# Minibinder variants against a DUF1203 domain-containing protein

The target is a DUF1203 domain-containing protein from Actinomycetes.

Target sequence: MGFRIVPMDTALADEVRTTLRAPGYGHPAWREVPTEAAPCRVCLDAIEPGREALIAFTYDPFREREDVPLPGPVFVHERRCEPYAEPGVYPARLGRSGLLLNCYGDGRRLVLAHRVAHADAEPALDELLARPDVDYIHVRSATAGCYLCTALPD

Starting binder: NKVMEELKQTDIGFYIYQDIKQMLGSVVLIVKTGAKDEALEILRLLRKELKKQGVSKEDVAEFFLSLTPDPEVKEVVRKWFKEPN

All structures and changes in binding described here are computed predictions, not measurements.

## The two ends of helix 2

Design 1 changes L to F at position 29, in binder helix 2, and A to L at position 35, in the following loop. L29 rests against target W30, A56 and F57, while A35 grazes target P28. In silico, the pair should lower affinity, so the start remains the running best. No reliable binding pose emerges; either larger side chain may crowd the interface.

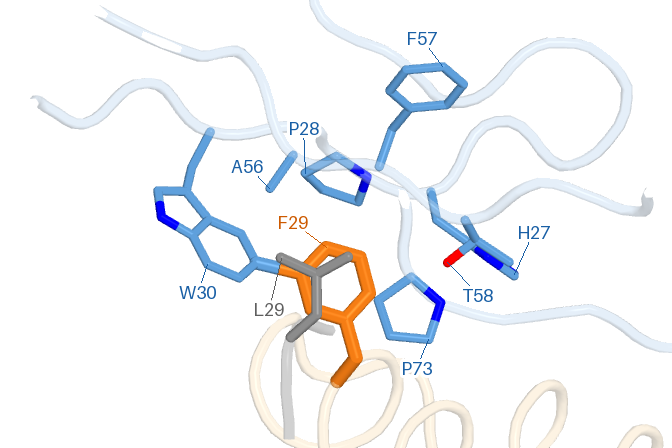
L to F at position 29 near target W30, A56 and F57, with the old side chain gray, the new one orange and target residues blue. In every panel, a dashed line is a polar contact in that particular model; a bond that most other predictions lack is treated as absent in the text.

Design 2 changes D to M at position 11, early in helix 2. D11 touches target A113 and forms a salt bridge with target R115. In predicted binding, the mutation makes the binder far superior to the running best, and it is carried forward. M11 lies against target L112, and binder S26 gains a hydrogen bond to target T58. The benefit may reflect a shifted pose more than methionine itself.

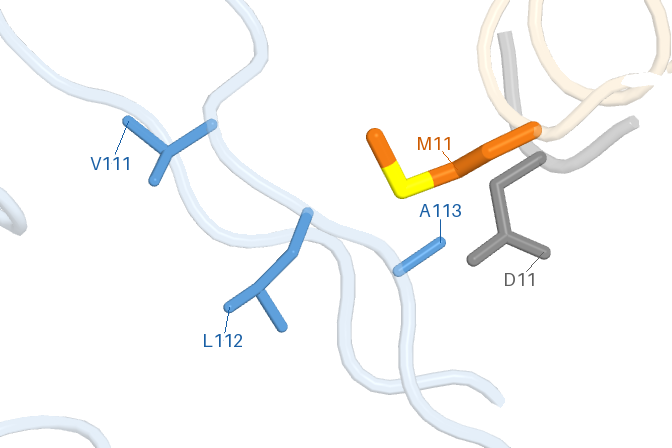
D to M at position 11 near target L112 and A113, with the old binder laid onto the new pose.

Design 3 changes I to R at position 12 and I to L at position 30. These isoleucines contact target L110 and H27, respectively. The pair makes predicted binding much weaker and is dropped. L30 still meets H27, but R12 finds no lasting partner. Replacing a nonpolar contact with a charge is a plausible cause, though neither mutation is tested alone.

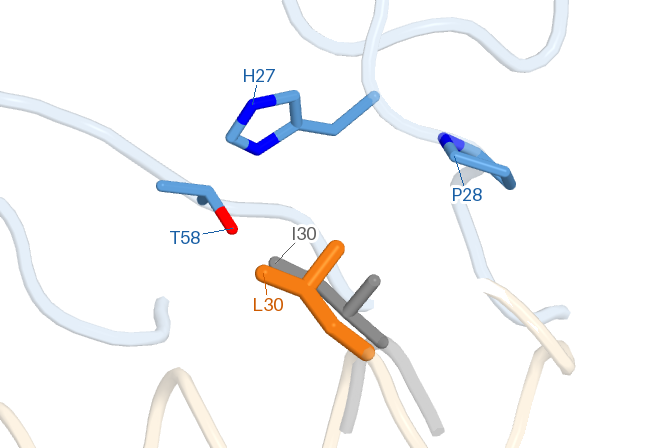
I to L at position 30 near target H27, P28 and T58.

Design 4 changes T to D at position 33, where helix 2 leans on target P28 and W30. The prediction marks this as probably a much worse binder, and T33 stays. The complex cannot be modelled with confidence, perhaps because a carboxylate is costly to shield from water against these rings.

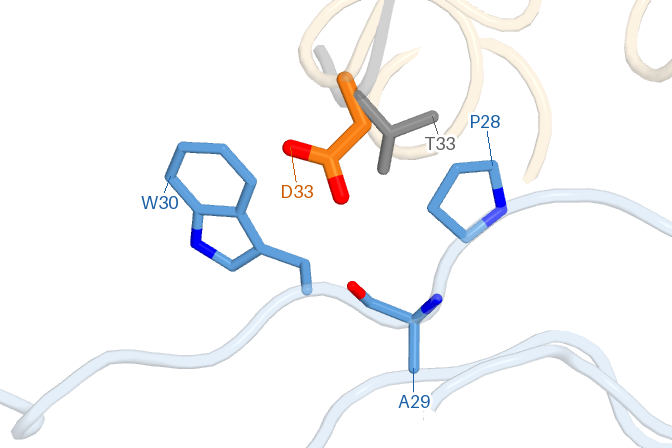
T to D at position 33, laid onto the earlier pose near target P28 and W30.

## Along the binding face of helix 2

Design 5 changes G to M at position 25 and T to L at position 33. G25 skims target P73, and T33 meets target P28 and W30. The computed outcome is a large loss of binding, so neither is kept. M25 presses on P73 and L33 adds target A29, but binder K32 loses its salt bridge to target E32. The extra bulk may disturb how the helix sits.

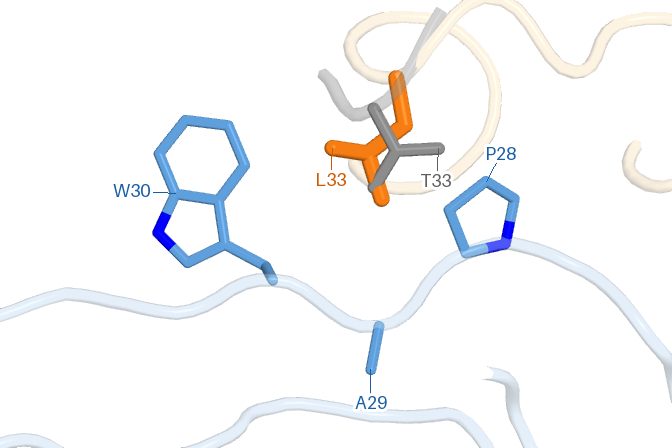
T to L at position 33 near target P28, A29 and W30.

Design 6 changes Y to I at position 15 and D to L at position 19. Y15 contacts target N102 and L110 and hydrogen-bonds to target Y104; D19 touches target L70 and pairs with target R140. Relative to the running best, the mutations seem to strongly disfavor complex formation in the model, and both are dropped. I15 trades Y104 for target A113, while L19 only brushes L70 and R140. Losing either polar interaction could contribute.

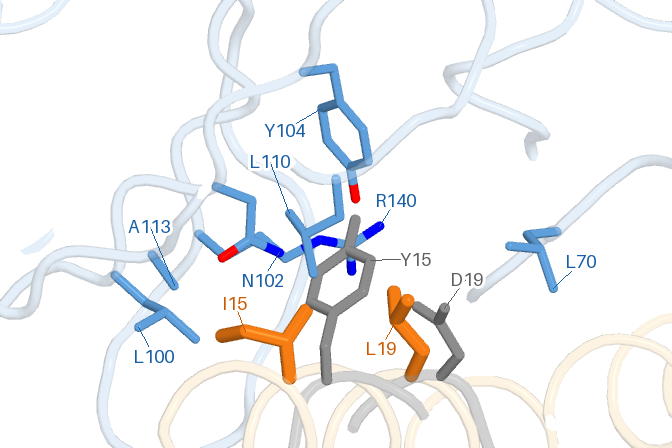
Y to I at position 15 and D to L at position 19 near target L70, Y104, L110 and R140.

Design 7 changes M to Y at position 23, which lies against target P71. In silico, this should raise affinity, and the design becomes the running best. Y23 covers target L70 and P71 and hydrogen-bonds to the backbone of target P69. Tyrosine probably suits this loop by offering a ring to its nonpolar side chains and a hydroxyl to its backbone.

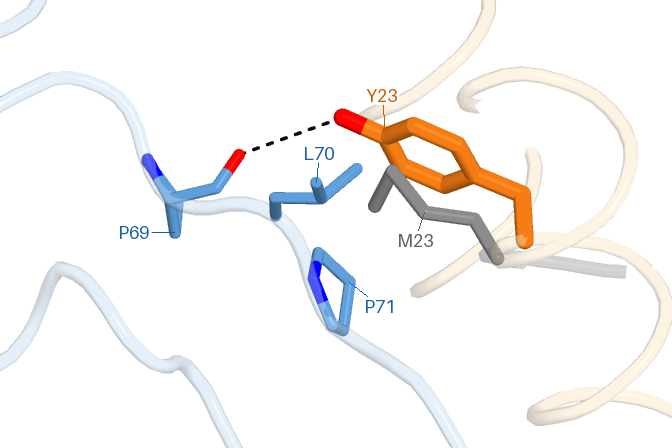
M to Y at position 23 near target P69, L70 and P71.

Design 8 changes K to S at position 21 and T to Y at position 33. K21 grazes target T143, while T33 sits on target P28 and W30. In terms of predicted binding, the result is far inferior to the running best and is set aside. S21 has no stable contact, Y33 retains only W30, and binder D19 loses its salt bridge to target R140. The site around position 33 may prefer a small, uncharged residue.

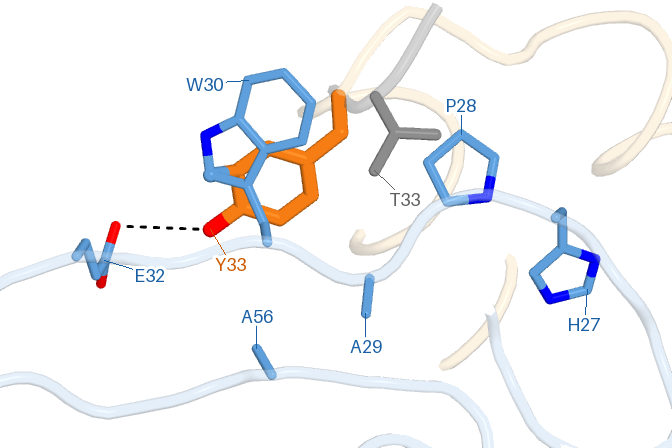
T to Y at position 33 near target P28 and W30.

## Beside target R115

Design 9 changes F to Y at position 14 and E to G at position 38, in helix 3. F14 rests on target L100, and E38 just reaches target Y25. The pair makes predicted binding essentially no different and is not adopted. Y14 adds a hydrogen bond to target R115, while G38 skims target H27. That bond may merely replace one to water, or the mutations may offset each other.

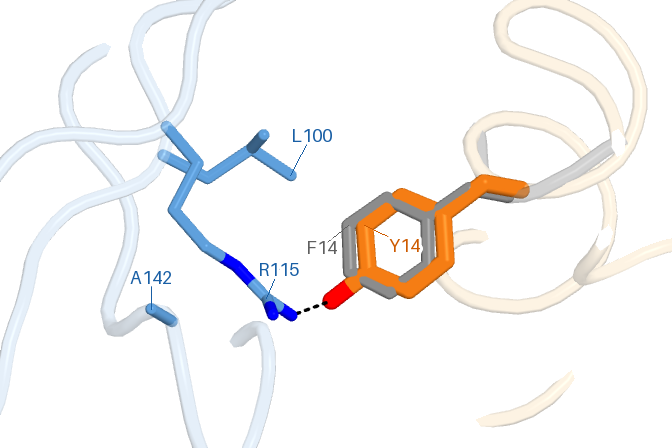
F to Y at position 14 near target L100 and R115.

Design 10 changes M to D at position 11, restoring the starting residue where methionine now only brushes target A113. The prediction reads as probably a neutral change, so M11 stays. D11 regains its salt bridge with target R115. The contacts do not fully explain the contrast with design 2, but methionine's advantage appears to depend on the surrounding sequence.

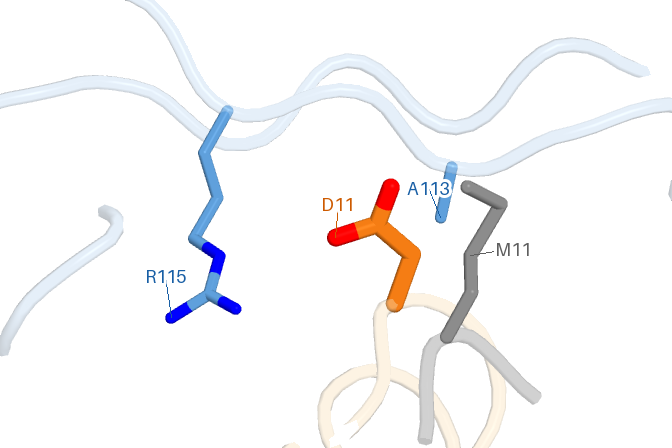
M to D at position 11 near target A113 and R115.

## The patch around target W30

Design 11 changes K to F at position 32. Binder K32 lies along target W30 and forms a salt bridge with target E32. The expected outcome is a loss of binding, and K32 is retained. F32 still touches W30, but the salt bridge disappears and binder T33 loses its packing against W30. Lysine likely fits because it supplies both a nonpolar stem and a charged tip.

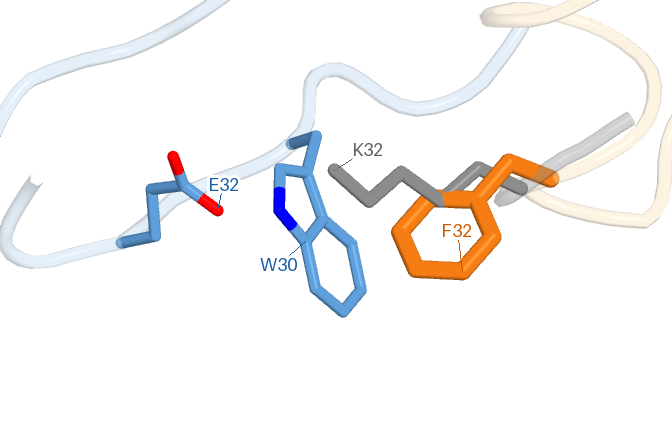
K to F at position 32 near target W30 and E32.

Design 12 changes L to K at position 29, where leucine now nestles among target H27, W30, A56, F57 and P73. Relative to the running best, the mutation is predicted to strongly disfavor complex formation and is discarded. No dependable pose is found, presumably because this largely nonpolar pocket accommodates a charge poorly.

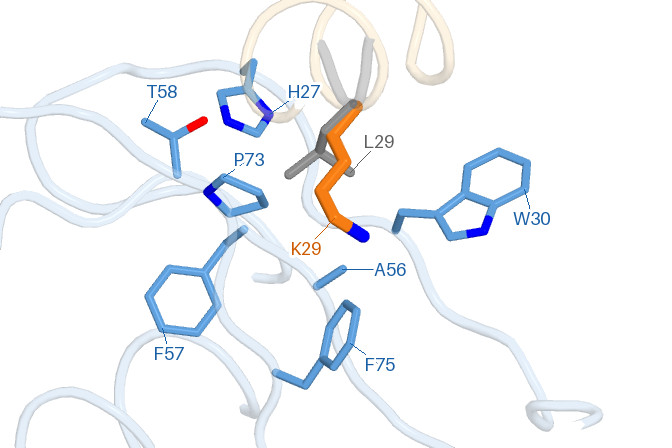
L to K at position 29, laid onto the earlier pose near target W30, F57 and P73.

Design 13 changes L to Q at position 29, in the same pocket. In silico, this should sharply lower affinity, so L29 stays. The binder's placement is again uncertain. Since glutamine is neutral and near leucine in size, polarity even without charge seems unwelcome here.

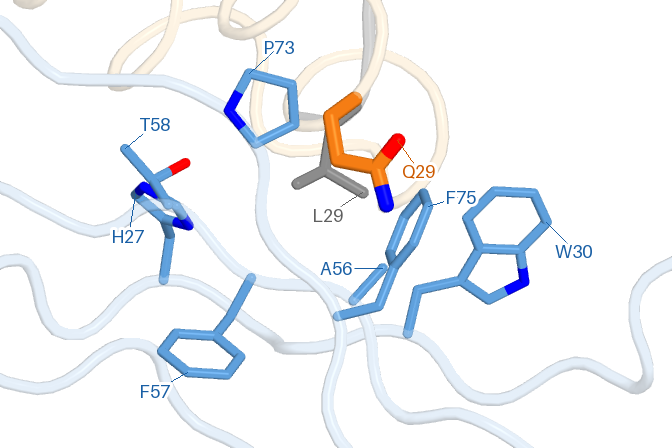
L to Q at position 29 near target W30, F57 and P73.

## Around target L100 and L110

Design 14 changes Y to V at position 15 and E to Y at position 49, in helix 3. Y15 now contacts target N102 and L110, while E49 grazes target V68. In modelled binding, the pair makes the binder superior to the running best, and both are carried forward. V15 preserves those contacts, and Y49 settles against target V68 and R108. Valine may suffice at one site while tyrosine extends the interface at the other, but their contributions cannot be separated.

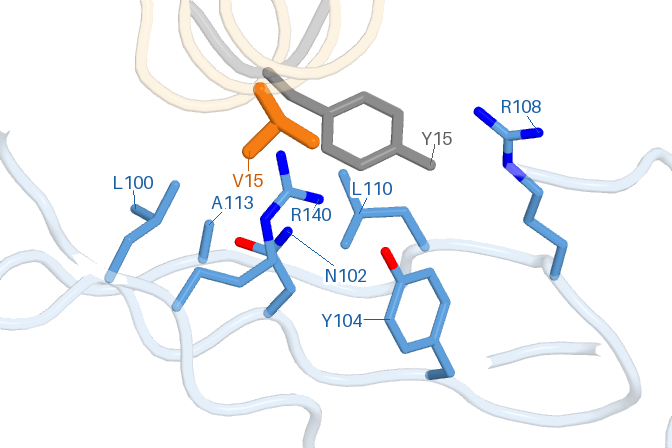
Y to V at position 15 near target N102 and L110.

Design 15 changes V to S at position 15 and L to D at position 29. V15 touches target N102 and L110, and L29 fills the pocket beside target W30. Together they make predicted binding weaker, and neither is kept. S15 hydrogen-bonds to N102 but leaves L110, while D29 holds only W30. Lost nonpolar packing at either site could be responsible.

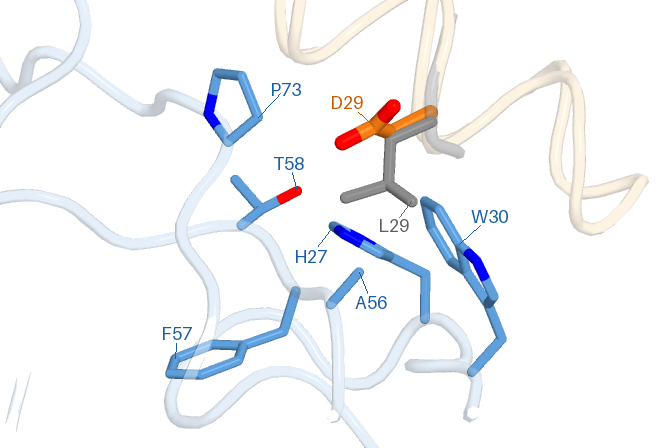
L to D at position 29 near target W30, A56 and F57.

Design 16 changes Q to N at position 18 and V to I at position 77, in helix 5. Q18 lightly touches target L100, R140 and the loop from A142 to G145; V77 has no persistent target contact. Relative to the running best, the pair seems to leave modelled complex formation unaffected and is not retained. N18 makes only glancing contacts and I77 no steady ones, suggesting that little is at stake.

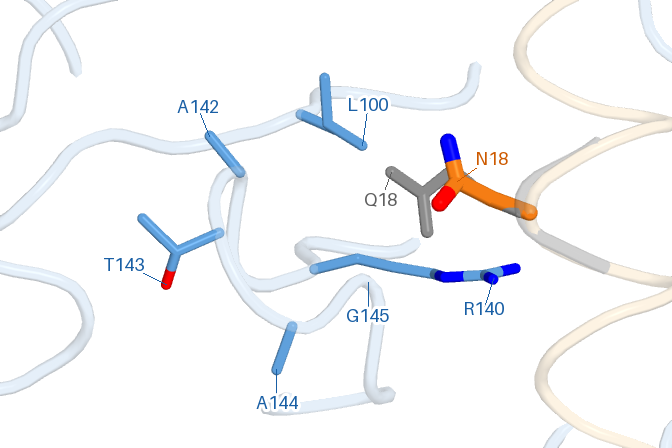
Q to N at position 18 near target L100, R140 and G145.

Design 17 changes F to H at position 14, where the ring lies against target L100 and R115. The predicted effect on binding is probably neutral, and F14 stays. H14 only skims both residues, so close packing here may matter little.

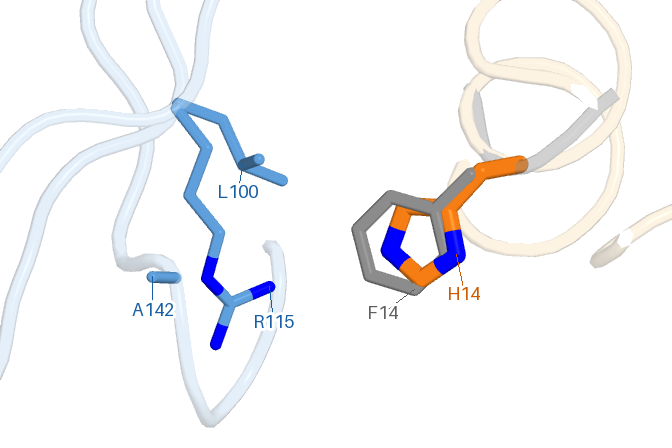
F to H at position 14 near target L100 and R115.

## The whole interface

The overall best is design 14, which carries M11, V15, Y23 and Y49 and is predicted to bind far better than the start.

Final binder: NKVMEELKQTMIGFVIYQDIKQYLGSVVLIVKTGAKDEALEILRLLRKYLKKQGVSKEDVAEFFLSLTPDPEVKEVVRKWFKEPN

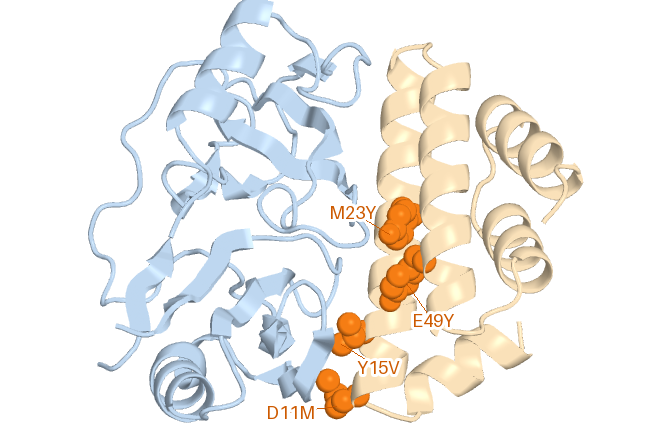
The final complex, with the target pale blue, the binder pale orange and side chains that differ from the start as orange spheres.

The predictions favor an interface carried by binder helix 2. Near target W30, they favor leucine at position 29, lysine at 32 to pair with target E32, and the small, uncharged threonine at 33. Tyrosine at 23 suits the target loop from P69 to P71. Less certainly, because the evidence comes from paired mutations, they favor nonpolar I12 and V15 against target L110, acidic D19 against target R108 and R140, and aromatic Y49 against target V68.

Binder positions 14 and 18 tolerate the similar residues tried, and the preference at 11 depends on context. The predictions argue against polar or charged residues at 29, aspartate and probably bulky residues at 33, and giving up the salt bridge at 32 or, more tentatively, those at 19.